Student: This site mixes exposed greasy side chains with acids and lysines along helices. How does a binder cover the grease while satisfying the charges?

Tutor: That is the problem posed by this DUF2508 domain-containing protein from Paenibacillus. Every structure and outcome here is computed, and none is measured.

Student: Here is the target: MKLWKWEIGSKKERLQREAVEQDRLLLVEEIRKAHMEWEVAQRRFDYVVEKEQIDYAIFALEAAEKRFEMLLKQAKNLNISAKEVCAARSMEVSS

And the starting minibinder: SREEIFELFVRKLRQGARLFRELLEFFASSGFKLSDEELEELIEKFVPFKVMVALFSAIFGMPEEEARELFAPAEKEYKKELEEIIKEYKEALQ

Here is the predicted structure of the unmutated complex.
Amino acid sequence: MKLWKWEIGSKKERLQREAVEQDRLLLVEEIRKAHMEWEVAQRRFDYVVEKEQIDYAIFALEAAEKRFEMLLKQAKNLNISAKEVCAARSMEVSS
Amino acid sequence: SREEIFELFVRKLRQGARLFRELLEFFASSGFKLSDEELEELIEKFVPFKVMVALFSAIFGMPEEEARELFAPAEKEYKKELEEIIKEYKEALQ
């Protein structure tokens, strides 16, 4: 019996699963960051006090929204569940 | 100008609704059920009509009721769109 061949093949499969799992974790983290950055941009917009800053605040918010939208599409394509994203260690923001 | 900033605010509402649609499509693809209260909270975050009315009023020094009237056609349009998005979400969960 050639156990070392089985062990080599199993190790390759394990490394591939680990790479896929790392890619999923990275995307979940990017989604959490995009959500946080969107909330920061939204808050900046909510507290704009000067007309000159409105244009920038809207474009910054627009960029954050586009990035968040793009990452959600990628998550859907990779079959990442909403539970994985919502259970990620994003702090529940009440403030 | 006020007209330019108004159009930027309307564009922001449109983009917020698009993000809300994408988020609900993502939740539906996962079978992730949201209560009506949670849906309302998300709408207020992504399509914040009240905040936009208050902000426009403060920036241009007009009564909130006047600002609300300016946004009323946009609100009516997006209210219909949001109802369609929620309907599609609930259908996708079936």
């Amino acid at each position: 019996m050639k156990l070392w061949k089985w062990e080599i093949g199993s190790k390759k499969e394990r490394l591939q699963r680990e790479a896929v799992e790392q890619d999923r974790l990275l995307l979940v983290e990017e989604i959490r960051k995009a959500h946080m950055e969107w909330e920061v941009a939204q808050r900046r917009f909510d507290y704009v006090v000067e007309k000159e800053q409105i244009d920038y605040a809207i474009f910054a918010l627009e960029a954050a929204e586009k990035r968040f939208e793009m990452l959600l599409k990628q998550a859907k394509n990779l079959n990442i569940s909403a539970k994985e994203v919502c259970a990620a260690r994003s702090m529940e923001v009440s403030s | 100008s006020r007209e330019e900033i108004f159009e930027l605010f309307v564009r922001k509402l449109r983009q917020g609704a698009r993000l809300f649609r994408e988020l609900l499509e993502f939740f539906a693809s996962s079978g992730f059920k949201l209560s009506d209260e949670e849906l309302e909270e998300l709408i207020e975050k992504f399509v914040p009509f009240k905040v936009m009315v208050a902000l426009f009023s403060a920036i241009f020094g007009m009564p909130e009721e006047e600002a609300r009237e300016l946004f009323a056609p946009a609100e009516k349009e997006y209210k219909k769109e949001l109802e369609e998005i929620i309907k599609e979400y609930k259908e996708a969960l079936q």

Swaps are on the binder, and their partners are on the target. I begin with I5→L, L8→I and R11→K. I5 touches I54, L8 touches D55 and I58, and R11 pairs with E62.

Tutor: This variant ranks worse than the start. L5 still meets I54, but I8 keeps only I58 and K11 has no steady partner. The lost salt bridge may contribute.

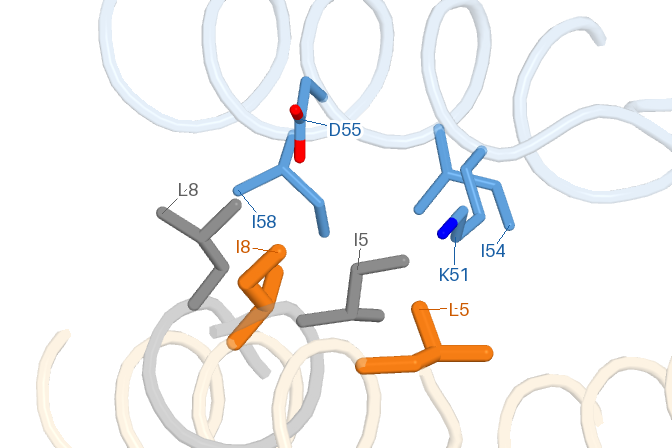
L8→I and I5→L near target I54, D55 and I58, with old side chains gray, new ones orange and target residues blue. These views use one predicted model apiece and draw its polar contacts as dashes; the discussion ignores those that don't recur across predictions.

Student: What about E22→W, S30→V and I59→Q? E22 lies against E69, L72 and K73 and pairs with K76. S30 touches S81 and hydrogen-bonds to A82's backbone, while I59 rests on K51 and I54.

Tutor: It is a far poorer predicted binder, with no reliable placement on the target, so contacts cannot explain why.

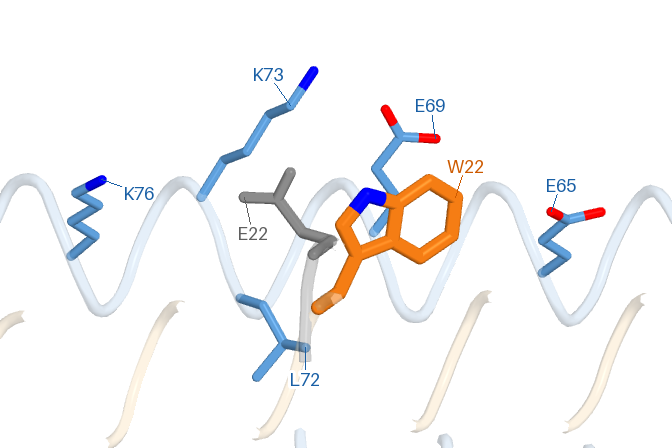
E22→W near target E69, L72, K73 and K76.

Student: And L19→W, V51→Y and I59→Y? L19 sits among W38, E65, F68 and E69, V51 touches D46, and I59 touches K51 and I54.

Tutor: That ranks far worse, and the binding mode is uncertain. Adding large rings together may crowd the interface.

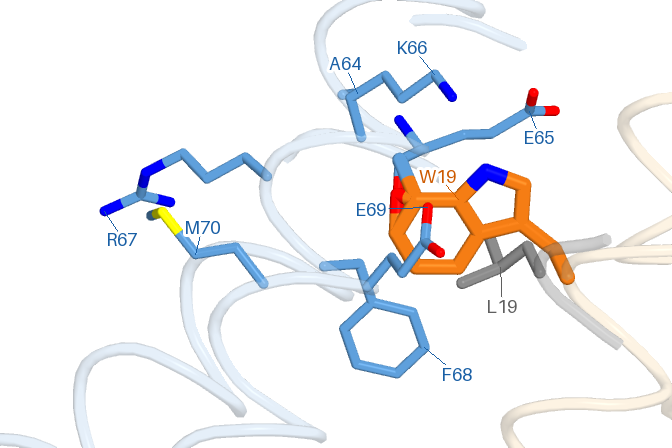
L19→W near target E65, F68 and E69.

Student: Next come E22→V, F46→Y and A58→R. E22 pairs with K76 but lies near the like-charged E69. F46 touches W38 and F68, and A58 has no steady partner.

Tutor: The combination is predicted to be helpful and becomes the running best, so all three swaps carry forward. V22 lies against E69, L72 and K73, Y46 keeps both aromatic neighbours, and R58 hydrogen-bonds to D46's backbone. That bond and relief of acid-acid repulsion may outweigh the salt bridges that binder positions 22 and 25 lose with K76.

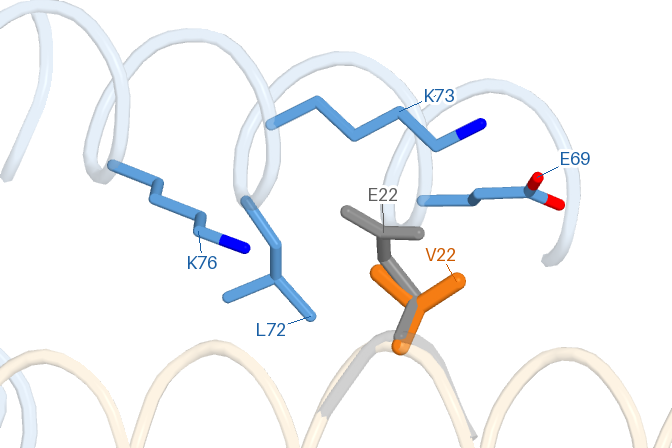
E22→V near target E69, L72, K73 and K76.

Student: From there, what about I5→L, L8→K and K12→R? I5 touches I54 and L8 touches I58. K12 hydrogen-bonds to Q42, lies on L61 and pairs with E65.

Tutor: This is a better predicted binder, and its swaps join the running best. L5 stays on I54, K8 forms a salt bridge with D55, and R12 covers I58 and L61 while pairing with E65. Long basic side chains plausibly suit this patch, laying carbon on grease and charge on acids, though no swap is isolated.

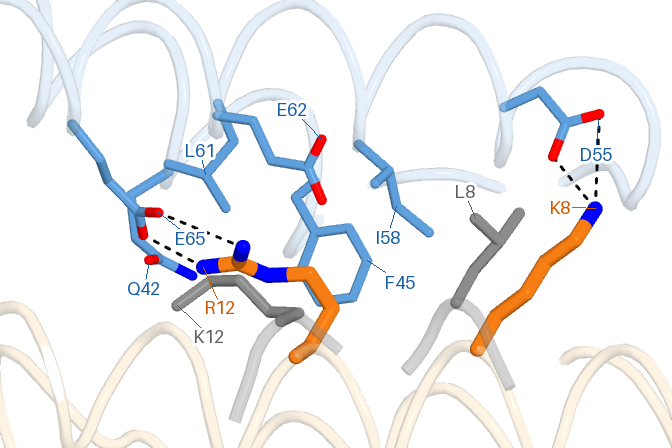
K12→R and L8→K near target D55, I58, L61 and E65.

Student: Consider R12→N, S30→K and I59→K. R12 spans I58, L61 and E65, S30 meets S81 and A82, and I59 rests on K51 and I54.

Tutor: They are predicted to be very harmful, leaving no trustworthy pose. Asparagine lacks arginine's reach and charge, and the new lysines would approach target lysines, but these explanations are guesses.

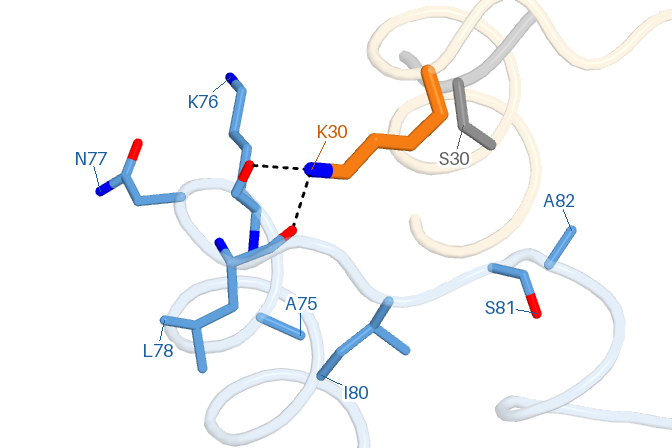
S30→K near target K76, S81 and A82.

Student: How about R18→E, V51→S and I59→V? R18 pairs with E69 near the like-charged K66, V51 touches D46, and I59 touches K51 and I54.

Tutor: The variant ranks far worse and has no dependable docking. Glutamate might repel E69, while the smaller side chains could leave gaps.

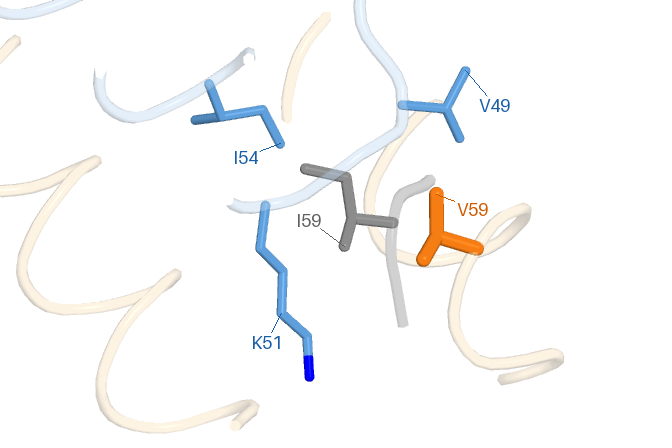
I59→V near target V49, K51 and I54.

Student: What of F32→D, R58→M and F60→S? F32, in a loop, covers A82, K83 and C86. R58 hydrogen-bonds to the backbone of D46 and V48, and F60 touches K51.

Tutor: These give a much poorer predicted binder. D32 only grazes A82, and neither M58 nor S60 has a steady partner. Losing aromatic cover and backbone bonds together probably accounts for it.

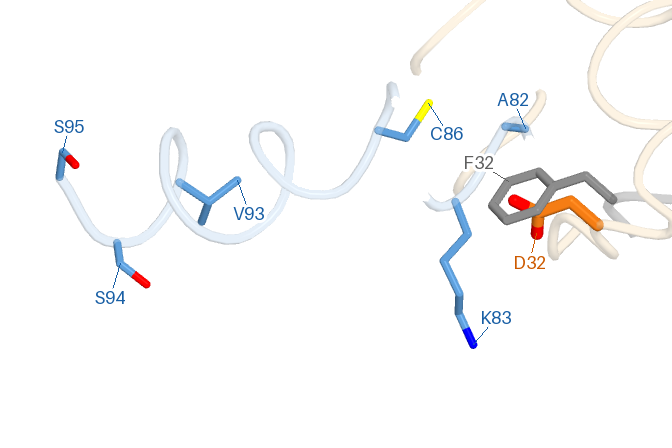
F32→D near target A82, K83 and C86.

Student: Take R11→G, K45→E and R58→L. R11 now just brushes E62, K45 lies on W38 and pairs with E39, and R58 bonds to the target's backbone.

Tutor: The set is predicted to be strongly harmful. G11 has no steady contact, E45 keeps W38 but brings like charge to E39, and L58 merely skims V49. Repulsion and missing hydrogen bonds are likely causes, and glycine may loosen the helix.

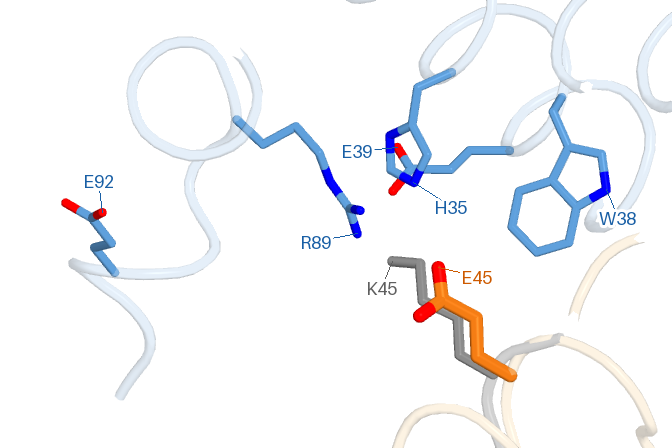
K45→E near target W38 and E39.

Student: And L19→R, E25→D and L34→M? L19 nestles against W38, F68 and E69, E25 hardly reaches K76, and L34 has no steady target contact.

Tutor: This ranks far worse. R19 gains a salt bridge with E65 but leaves the aromatic rings, while D25 and M34 change little at the interface. The new charge pair apparently cannot replace leucine's hydrophobic fit.

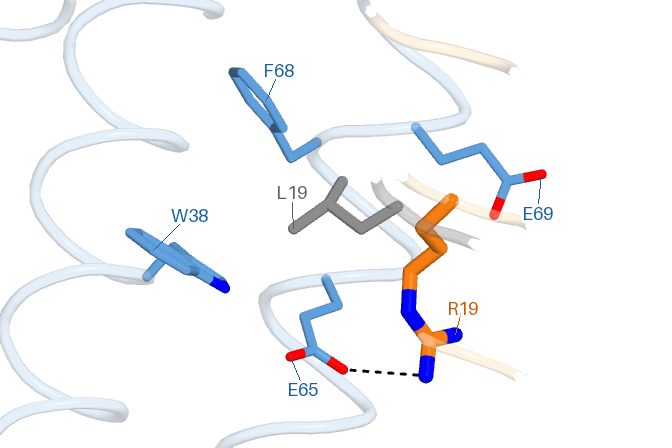
L19→R near target W38, E65, F68 and E69.

Student: What happens with F9→A, S30→E and E38→V? F9 lies on F45 and I54, S30 meets S81 and A82, and E38 grazes S94.

Tutor: The result is a far poorer predicted binder, without a credible pose. Removing F9's ring could leave a hollow, but blame cannot be assigned.

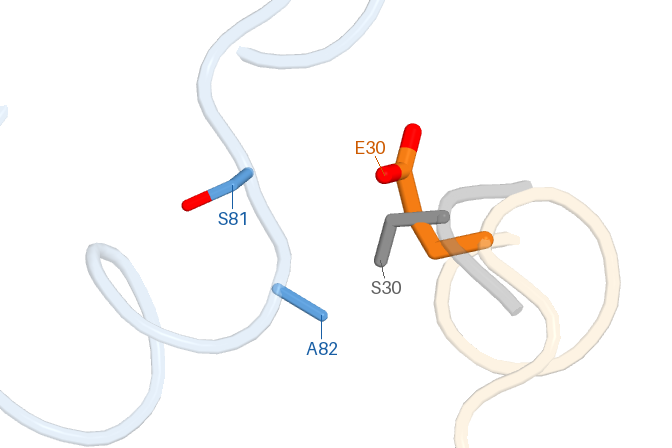
S30→E near target S81 and A82.

Student: Suppose we take F9→N, R18→H and V22→A. F9 covers F45 and I54, R18 pairs with E69, and V22 touches E69, L72 and K73.

Tutor: That ranks far worse too. N9 and H18 have no steady partners, A22 keeps only E69, and the binder's R12 loses its salt bridge with E65. Thinner hydrophobic packing is a plausible cause.

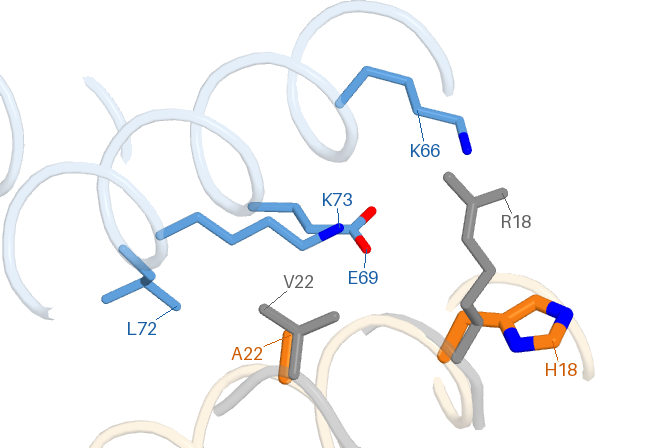
V22→A and R18→H near target K66, E69, L72 and K73.

Student: Then R18→I, E38→Q and I59→L? R18 pairs with E69 near K66, E38 grazes S94, and I59 rests on K51 and I54.

Tutor: Together they are predicted to be harmless, ranking about level, so the running best stays. I18 hardly meets E69, Q38 has no steady partner, and L59 lies against V49, E50 and I54. R18's salt bridge looks dispensable here, perhaps because repulsion from K66 leaves with it, and leucine preserves the greasy bulk at 59.

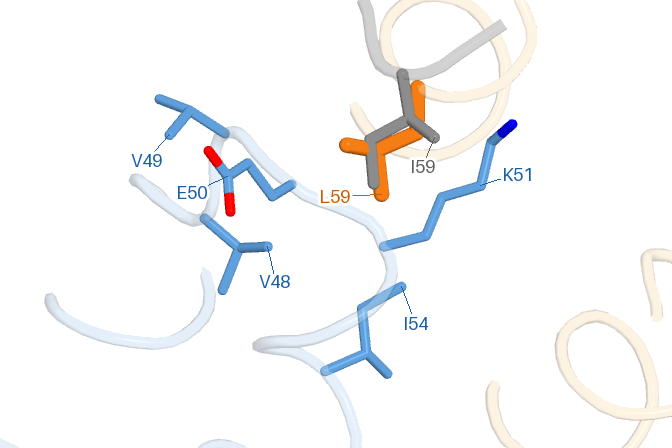
I59→L near target V49, E50, K51 and I54.

Student: What about L5→V, F9→L and S30→M? L5 touches I54, F9 covers F45 and I54, and S30 touches S81 and bonds to A82's backbone.

Tutor: This one ranks worse. V5 keeps I54, but L9 only brushes the ring's former partners, and M30 keeps S81 without the hydrogen bond. Either loss could matter.

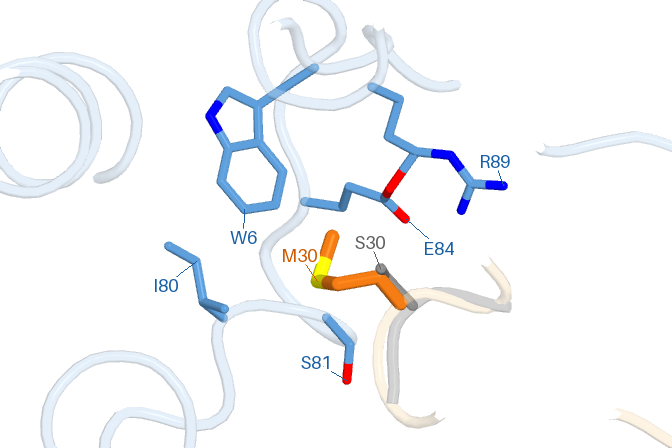
S30→M near target I80 and S81, with the old binder laid onto the new pose.

Student: And F9→I, P48→R and L55→N? F9 lies on F45 and I54, P48 skims Q42, and L55 touches F45 and V48.

Tutor: They are predicted to be harmful. R48 meets Q42 and pairs with D46, and N55 hydrogen-bonds to F45's backbone, but I9 has no steady contact. The polar gains seem not to repay uncovering the target's F45.

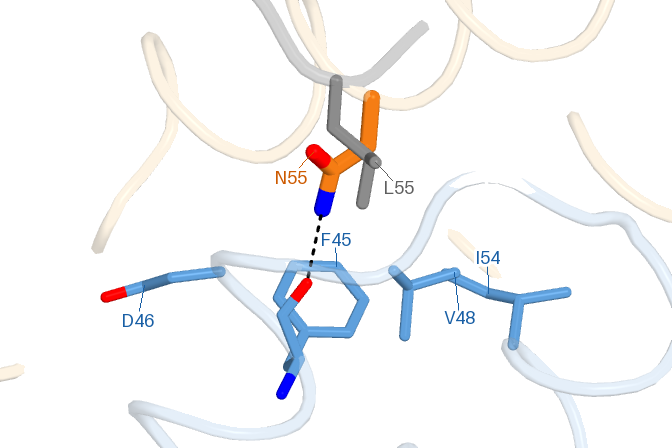
L55→N near target F45, D46 and V48.

Student: How do S30→W, Y46→T and V51→H fare? S30 meets S81 and A82, Y46 touches W38 and hydrogen-bonds to H35, and V51 touches D46.

Tutor: The variant ranks far worse. W30 bonds to I80's backbone and H51 to that of F45 and D46, but T46 keeps only W38. Elsewhere, binder L19, F32 and L55 lose E69, A82 and F45 respectively, suggesting that the new bulk disturbs the wider fit.

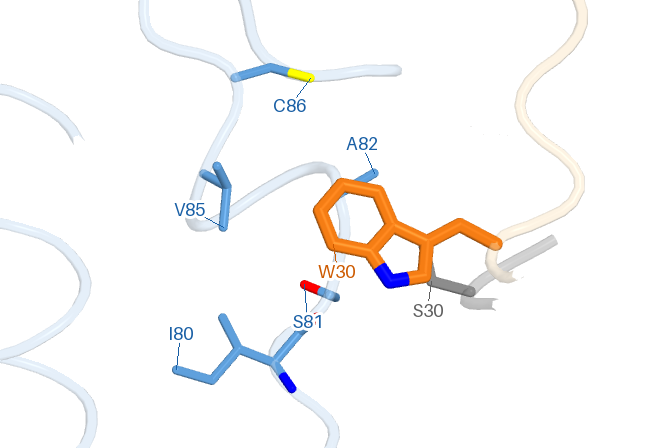
S30→W near target I80, S81 and A82.

Student: Which design is best overall?

Tutor: The one carrying I5→L, L8→K, K12→R, E22→V, F46→Y and A58→R. It ranks far better than the start and has a confidently predicted interface.

Its sequence is: SREELFEKFVRRLRQGARLFRVLLEFFASSGFKLSDEELEELIEKYVPFKVMVALFSRIFGMPEEEARELFAPAEKEYKKELEEIIKEYKEALQ

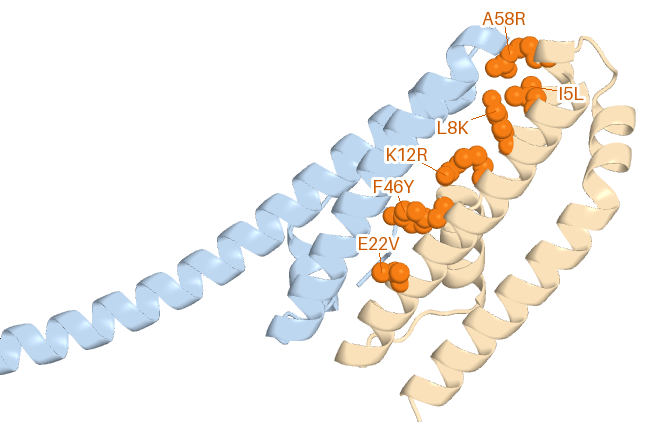
The whole final complex, with the target pale blue, the binder pale orange and side chains that differ from the start as orange spheres.

Student: So what does this target want?

Tutor: The predictions favor hydrophobic cover edged with matched charges, though grouped swaps leave each position's share uncertain. On the binder, that means aromatic F9 and greasy L55 over the target's F45, L19 against W38 and F68, and isoleucine or leucine at 59 beside I54. Compact V22 suits L72, while F26, F27 and F32 cover the stretch from L72 to C86, although 26 and 27 are never varied.

Around these, they favor binder K8, R12 and K45 facing target D55, E65 and E39. Hydrogen bonds come from Y46 to H35, small S30 to A82's backbone, and R58 to the backbone of D46 and V48.

They disfavor shrinking F9, enlarging S30, facing an acid with an acid, and trading hydrophobic packing for an extra polar contact.